Designing a minibinder against a coral acyl-coenzyme A thioesterase 13

The target is acyl-coenzyme A thioesterase 13 from Pocilloporidae, a family of stony corals, and the sequence may cover just one domain of the protein.

Target sequence: MYAYISYHLEDRNMSTNVARNVIRQILASYRSTKGFDRVGRKIELLSMSEGKASFKMKVEESHQNPMGNLHGGMTATLIDMLTTVVTFTLPPHKPGVSVNLSISYLRPVPVGEDVTINAEVIKMGRTLVFTTGELLNKDGKLVAKASHTKFIGEGQPTPFTDKQES

The starting design is a minibinder of 88 residues: MLKRYSKEELAKFSDEELVAVLNEILGGDVNLTLESVLNFTSEDIDRMFEKHRKRSEKAGDYQMFFRGLMMMFWILLILYERKRRRRR

Predicted starting complex, target first:
Amino acid sequence: MYAYISYHLEDRNMSTNVARNVIRQILASYRSTKGFDRVGRKIELLSMSEGKASFKMKVEESHQNPMGNLHGGMTATLIDMLTTVVTFTLPPHKPGVSVNLSISYLRPVPVGEDVTINAEVIKMGRTLVFTTGELLNKDGKLVAKASHTKFIGEGQPTPFTDKQES
Amino acid sequence: MLKRYSKEELAKFSDEELVAVLNEILGGDVNLTLESVLNFTSEDIDRMFEKHRKRSEKAGDYQMFFRGLMMMFWILLILYERKRRRRR
């Protein structure tokens, strides 16, 4: 009984460990890239489970709007990037392309405070992936709530859908 | 340039061919064996992905990073699923 239960937990832990490592390496790549994804260089992974993950980021001056609060564009960027990362961790393991990102902005977050980003795949369809994202402030109150729909169907080029070249 | 394989192509490869692709992605100075990959600890997995990330950073090639990352992810999942099926 223990051996059977332990074996199944180890198999899930191995798949989860691979997905967790992928997330960590994607986040680490944000620190060294010269591209847009560098805006995510301060994101940390807090936890993950199948189809969802929680992240943290301290709001810094580079993230602020003119009022000294987290910029709504940065909120949108966090949700876009992190729901995509979570989407990639589930079969068929494709990042997809965005079709719609809809956000309700509910509370400000001043520079110097942490935000928590919760990203979740709600439904993995054949061609469309429906995700939700939310930001919470230090007191656990909603800062923003969003839905993000992605296309993963055929005909969307990815780095790995090109023909082989020899 | 890292040779591209789709997920569908990789799924048709033998275990040995999949390990050969891992070694190619990692630059050939790591000689992984099927047995070693199937017995990776969490730390071994971290080190493998980190090696690829660092190689990609040195080359200044963000596309190479994501290409290799996706292929390594797919390969590990394929190998571990095959291992799981053989035990059941």

The site on the target includes a largely helical stretch from D11 to D37, the helical residue F88, and loop residues at P92 to P95 and P159 to D162. The binder faces it mainly with its fourth and fifth helices. Every structure and outcome here reflects how a computer model sees the interface, and none is a laboratory measurement. Each mutant is made from the best design so far, called the working design, and is compared with it. Substitutions always refer to the binder.

Is the interaction with the target likely to be reinforced by Y5F? No, it is likely left as is. Y5, in a binder loop, only grazes the target's F160, and without the hydroxyl the ring makes no lasting contact. Elsewhere, binder D46 loses its salt bridge to target R24, at no evident cost. The tyrosine stays.

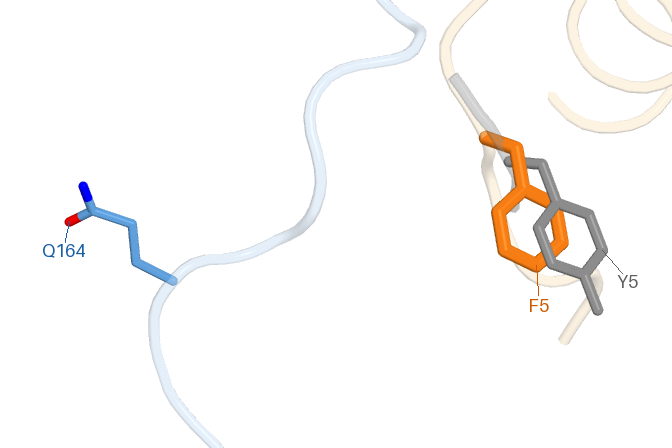
Y5F near target Q164, with the old side chain in gray, the new one in orange and target residues in blue. Throughout, dashed lines are the polar contacts of just the one model drawn; some don't hold up in repeat predictions, and the text doesn't count them.

How does the R84H mutant stack up against the working design? It is roughly level in predicted binding. R84, in the fifth helix, rests against the target's D11, whereas histidine hydrogen-bonds to the target's Y7. A salt bridge also appears between binder E8 and target K94, but the changes bring no net benefit, and arginine is retained.

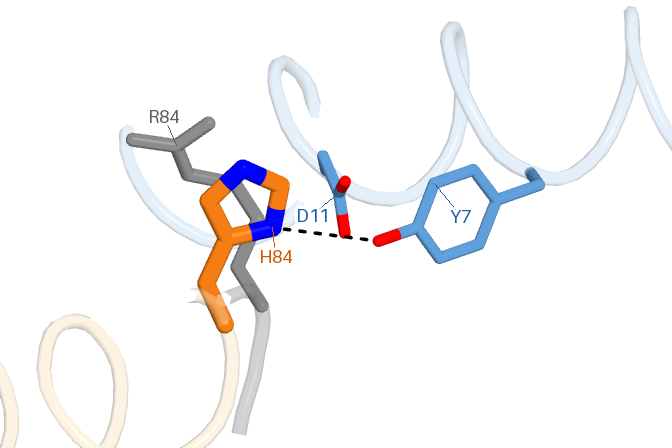
R84H with target residues Y7 and D11.

What is the verdict on S42P? The prediction is neutral. S42, in the fourth helix, brushes the target's N17, and proline brushes both N17 and N21. Proline can disrupt a helix, yet it seems tolerated here, with a few contacts gained elsewhere and a few lost. It is not adopted.

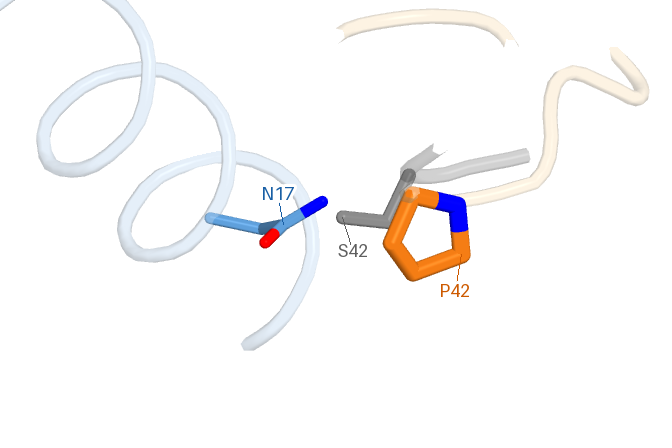
S42P beside target N17.

Is it true that F65D would leave binding unaffected? No, binding is predicted to drop. F65, in the fifth helix, lies against the target's Q25, I26 and S29, and with aspartate the binder can no longer be placed reliably on the target. A short, charged side chain probably cannot cover I26 as the ring does, and burying it would mean stripping away its water. Phenylalanine stays.

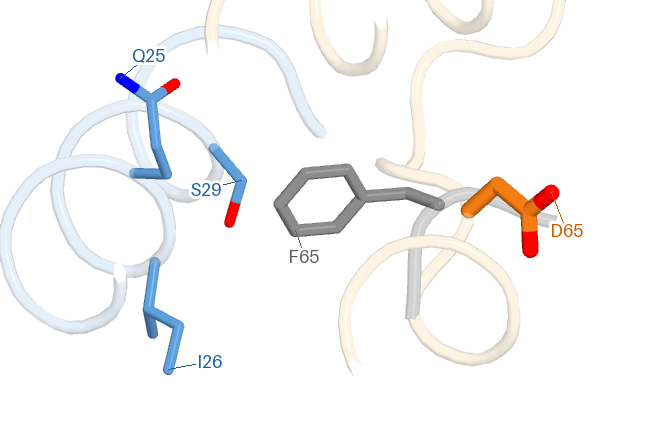
F65D with target residues Q25, I26 and S29.

Is the interaction likely to be reinforced by R53T/R88L? No, it is likely undermined. R53, in the fourth helix, hydrogen-bonds to the target's Q25 and stretches across A28 and S29, while R88, at the binder's very end, has no regular partner. The mutant has no dependable modelled position on the target. Threonine's shorter reach is a plausible cause, though the substitutions are not tested separately. Both are dropped.

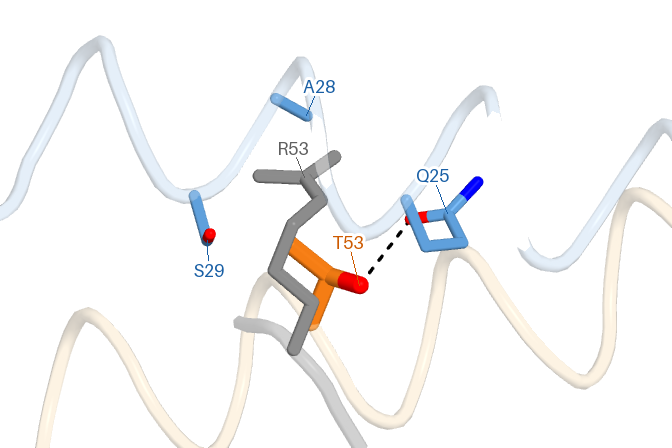
R53T with target residues Q25, A28 and S29.

How does R84M compare with the working design? The two are predicted to bind about equally. Methionine leans on the target's E10 where arginine leaned on D11. Since histidine is also tolerated, a full positive charge seems dispensable at this position, even next to acidic residues. R84 remains.

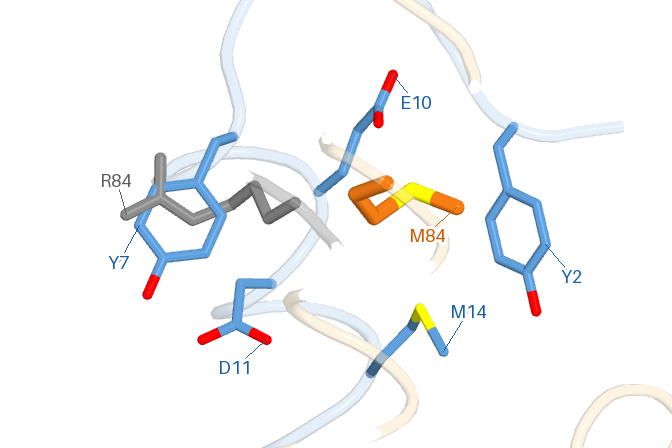
R84M with target residues Y7, E10, D11 and M14.

What is the verdict on K7P/E57L? The pair is computed to be neutral. K7, in the binder's first helix, skims the target's P92 and H93, and proline gives up that light touch. E57, in the fourth helix, hydrogen-bonds to the target's S32. Leucine cannot, but it lies against both S29 and S32, and binder Y62 gains a hydrogen bond to S29. These contacts may make up for the loss. Neither substitution is kept.

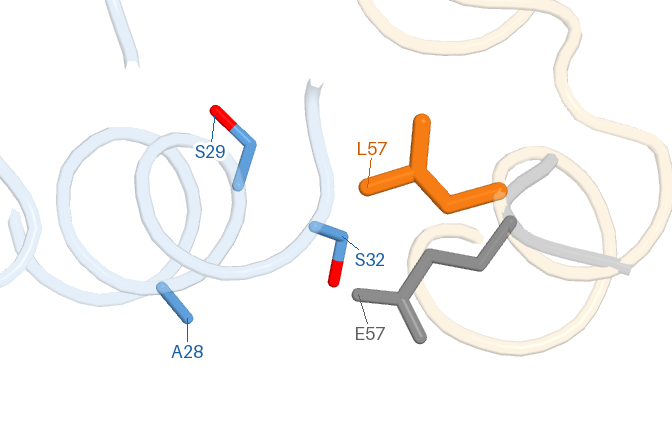
E57L with target residues A28, S29 and S32.

Would R4H leave binding unaffected? Yes, predicted binding is essentially unaffected. R4, in a binder loop, meets the target's D162, while histidine finds no stable partner. Elsewhere, binder S42 gains a hydrogen bond to target N17, and binder W74 to the backbone of target H93. The D162 contact looks expendable, but with nothing gained overall, R4 stays.

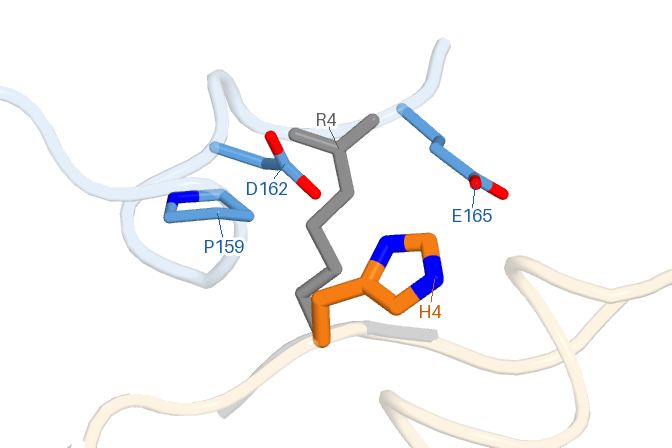
R4H with target residues P159, D162 and E165.

Is the interaction likely to be reinforced by K7W/M70F? Yes, it is likely reinforced. Tryptophan settles against the target's H93, which lysine only skimmed. In the fifth helix, phenylalanine keeps methionine's contacts with target F88 and F160 and adds P95. Binder R87 also gains a hydrogen bond to target Y7. Flat aromatic faces pair well with histidine, proline and phenylalanine rings, which may explain the gain, although neither substitution can be credited alone. This mutant becomes the working design.

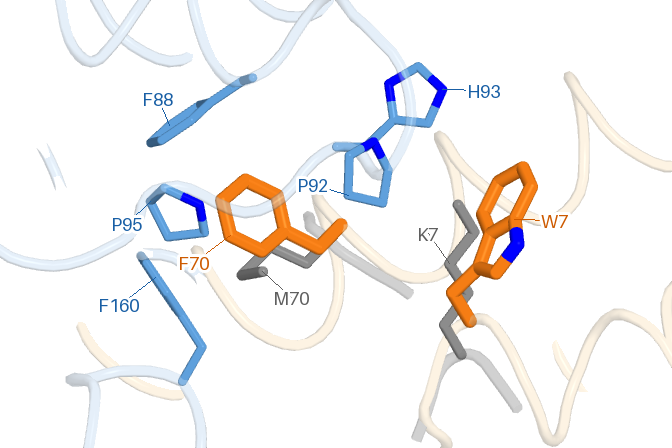
K7W/M70F with target residues F88, P92, H93, P95 and F160.

How does E57R stack up against the new working design? It falls behind in predicted binding. Arginine still touches the target's S32 but lacks glutamate's hydrogen bond. Binder Y62 also loses its packing against target D37, and binder F65 against target I26. The missing hydrogen bond is unlikely to be the whole story, since leucine was tolerated here alongside K7P. Arginine's length or positive charge may unsettle the neighbouring contacts. E57 stays.

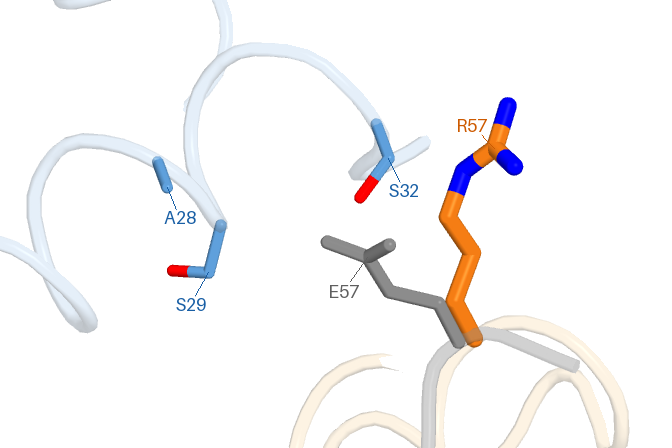
E57R with target residues A28, S29 and S32.

What is the verdict on F49Q/L69Y? It is predicted to be highly detrimental. F49, in the fourth helix, covers the target's V18, N21, V22 and Q25, and L69, in the fifth, sits against V22 and I26. With both replaced, no trustworthy arrangement of the complex emerges. Glutamine may be too polar for this greasy patch, and tyrosine too bulky for leucine's place, but the blame cannot be divided. Both are discarded.

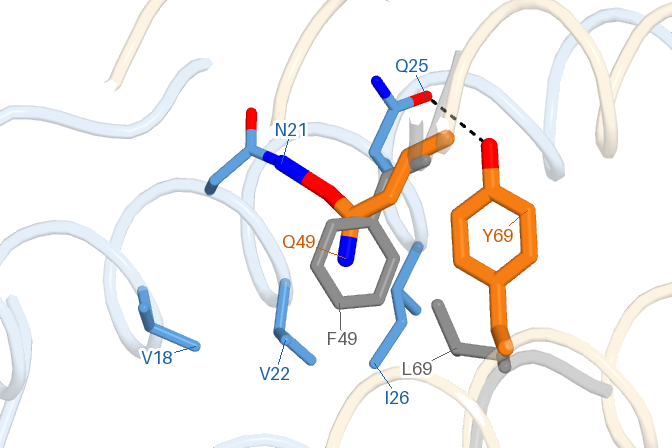
F49Q/L69Y with target residues V18, N21, V22, Q25 and I26.

Is it true that R87Q would leave binding unaffected? Yes, the prediction hardly moves. Near the end of the fifth helix, glutamine lies against the target's Y7 and hydrogen-bonds to it, just as arginine does, so that contact apparently needs no charge. The working design is unchanged.

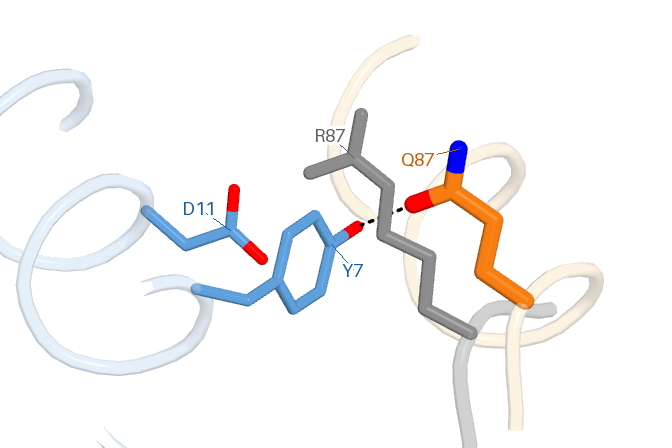
R87Q with target residues Y7 and D11.

Is the interaction likely to be reinforced by R4Q/F70Y? No, it is likely left as is. Glutamine gives up the salt bridge that R4 makes with the target's D162 in the working design. Tyrosine meets the same target residues as phenylalanine, F88, P95 and F160, and binder R87 parts from target Y7. The preserved ring contacts may matter more than those lost at the periphery. Neither substitution is carried forward.

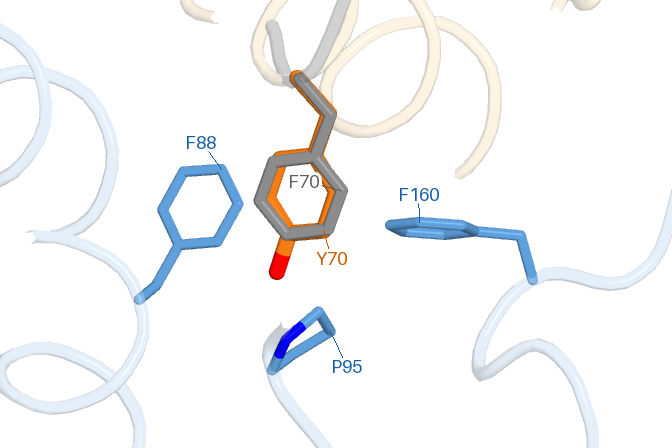
F70Y with target residues F88, P95 and F160.

How does F49L compare with the working design? It is far ahead in predicted binding. Leucine keeps the contacts with the target's N21, V22 and Q25 and lets go of V18. Around it, the fourth helix engages differently: binder S42 gains a backbone hydrogen bond with target N21, binder D46 moves its hydrogen bond from N21 to Q25, and binder R53 gains contact with target S29. A smaller side chain that is still nonpolar may let the two helices nest more comfortably. F49L joins the working design.

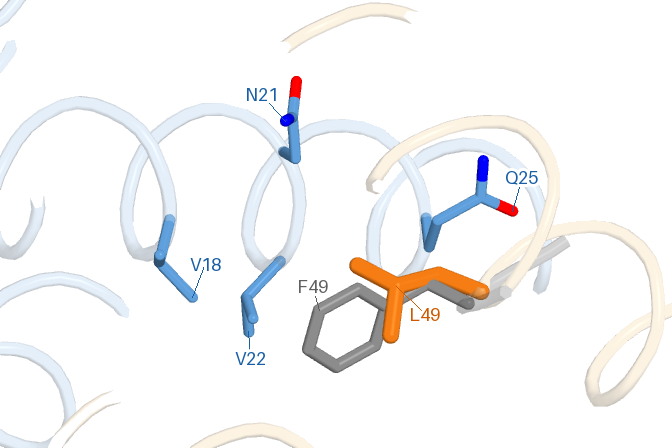
F49L with target residues V18, N21, V22 and Q25.

What is the verdict on F70Y by itself, now that L49 is in place? It is predicted to be neutral. Tyrosine holds on to the target's F88 and P95 but loses P159 and F160, and binder W7 slips off target H93, while binder R84 gains contact with target D11. The contacts do not make clear why the losses cost so little. The hydroxyl again offers no advantage, so F70 stays.

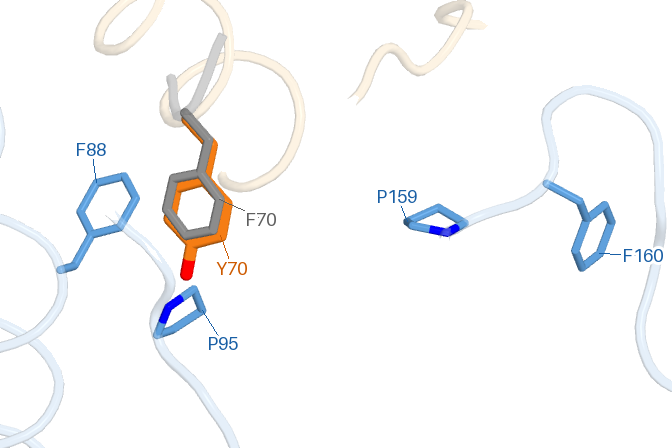
F70Y with target residues F88, P95, P159 and F160.

Would F66I leave binding unaffected? Yes, it is expected to stay about the same. In the fifth helix, F66 touches the target's I26, whereas isoleucine touches F160. Trading one nonpolar partner for another seems to be an even exchange, and phenylalanine is retained.

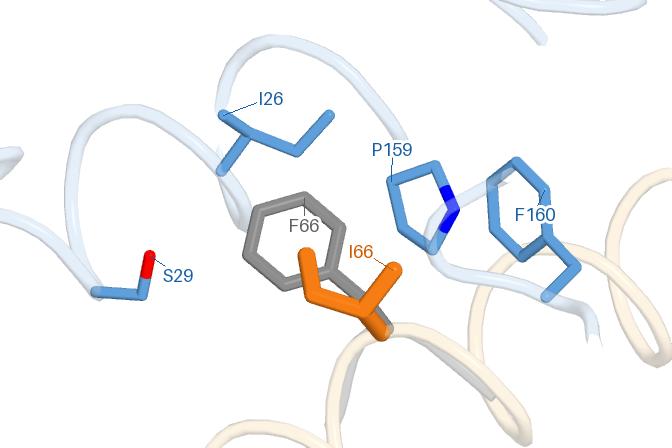
F66I with target residues I26, S29, P159 and F160.

Is the interaction likely to be reinforced by E50R? No, it is likely left as is. Glutamate and arginine alike make only glancing contact with the target's Q25 from the fourth helix, which is probably why reversing the charge matters so little. E50 remains.

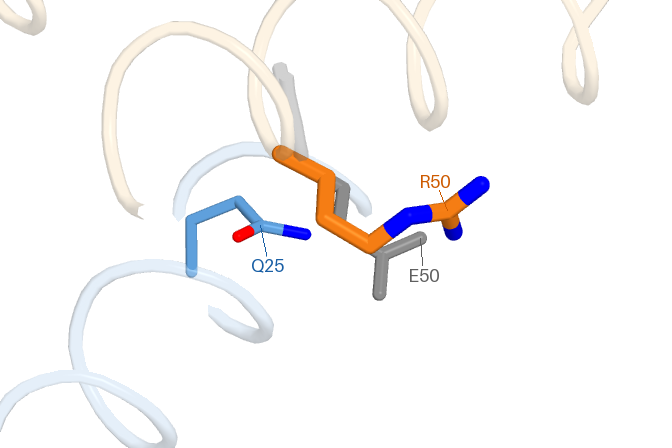
E50R beside target Q25.

How does F73M stack up against the working design? It comes out ahead in predicted binding. F73, in the fifth helix, touches the target's V18, A19, V22, F88, T89 and H93. Methionine keeps only V18, V22 and H93, while binder L77 gains contact with V18. The shorter contact list does not itself explain the gain, but a slim, flexible side chain may fit this enclosed spot with less crowding than a rigid ring. F73M is kept.

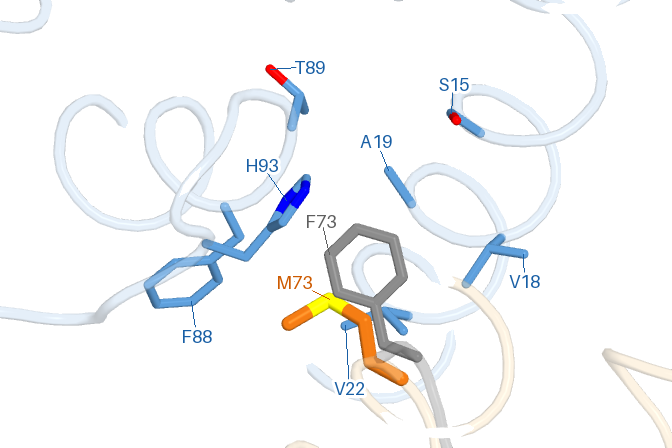
F73M with target residues S15, V18, A19, V22, F88, T89 and H93.

The best design overall carries K7W/F49L/M70F/F73M. It is predicted to bind far better than the starting design, and its interface is modelled with confidence.

Final sequence: MLKRYSWEELAKFSDEELVAVLNEILGGDVNLTLESVLNFTSEDIDRMLEKHRKRSEKAGDYQMFFRGLFMMMWILLILYERKRRRRR

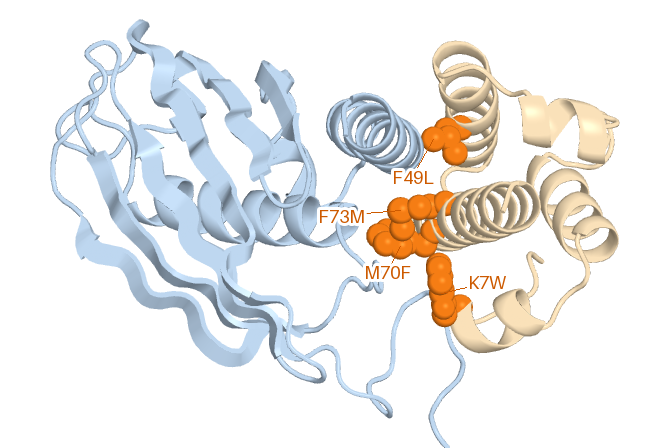
The whole final complex, with the target in pale blue, the binder in pale orange and the side chains that differ from the start as orange spheres.

What, then, does this target want from a binder? The predictions favor a nonpolar core against the target's V18, V22 and I26, supplied by binder L49, F65, L69 and M73. Fit appears to count for more than bulk, with leucine preferred to phenylalanine at 49 and methionine preferred to it at 73. Against the target's F88, H93, P95 and F160, they favor aromatic rings: binder W7 and F70, introduced together, alongside W74. Polar side chains border this core in the final model, with binder S42 hydrogen-bonding to target N21, D46 and R53 to target Q25, E57 to target S32, and Y62 to target D37.

The predictions argue against aspartate at binder position 65, arginine at 57, and the pairs F49Q/L69Y and R53T/R88L. They are largely indifferent to the substitutions tried at binder positions 4, 5, 42, 50, 66, 84 and 87, so they favor attention to how closely the nonpolar side chains fit over changes of charge around the rim.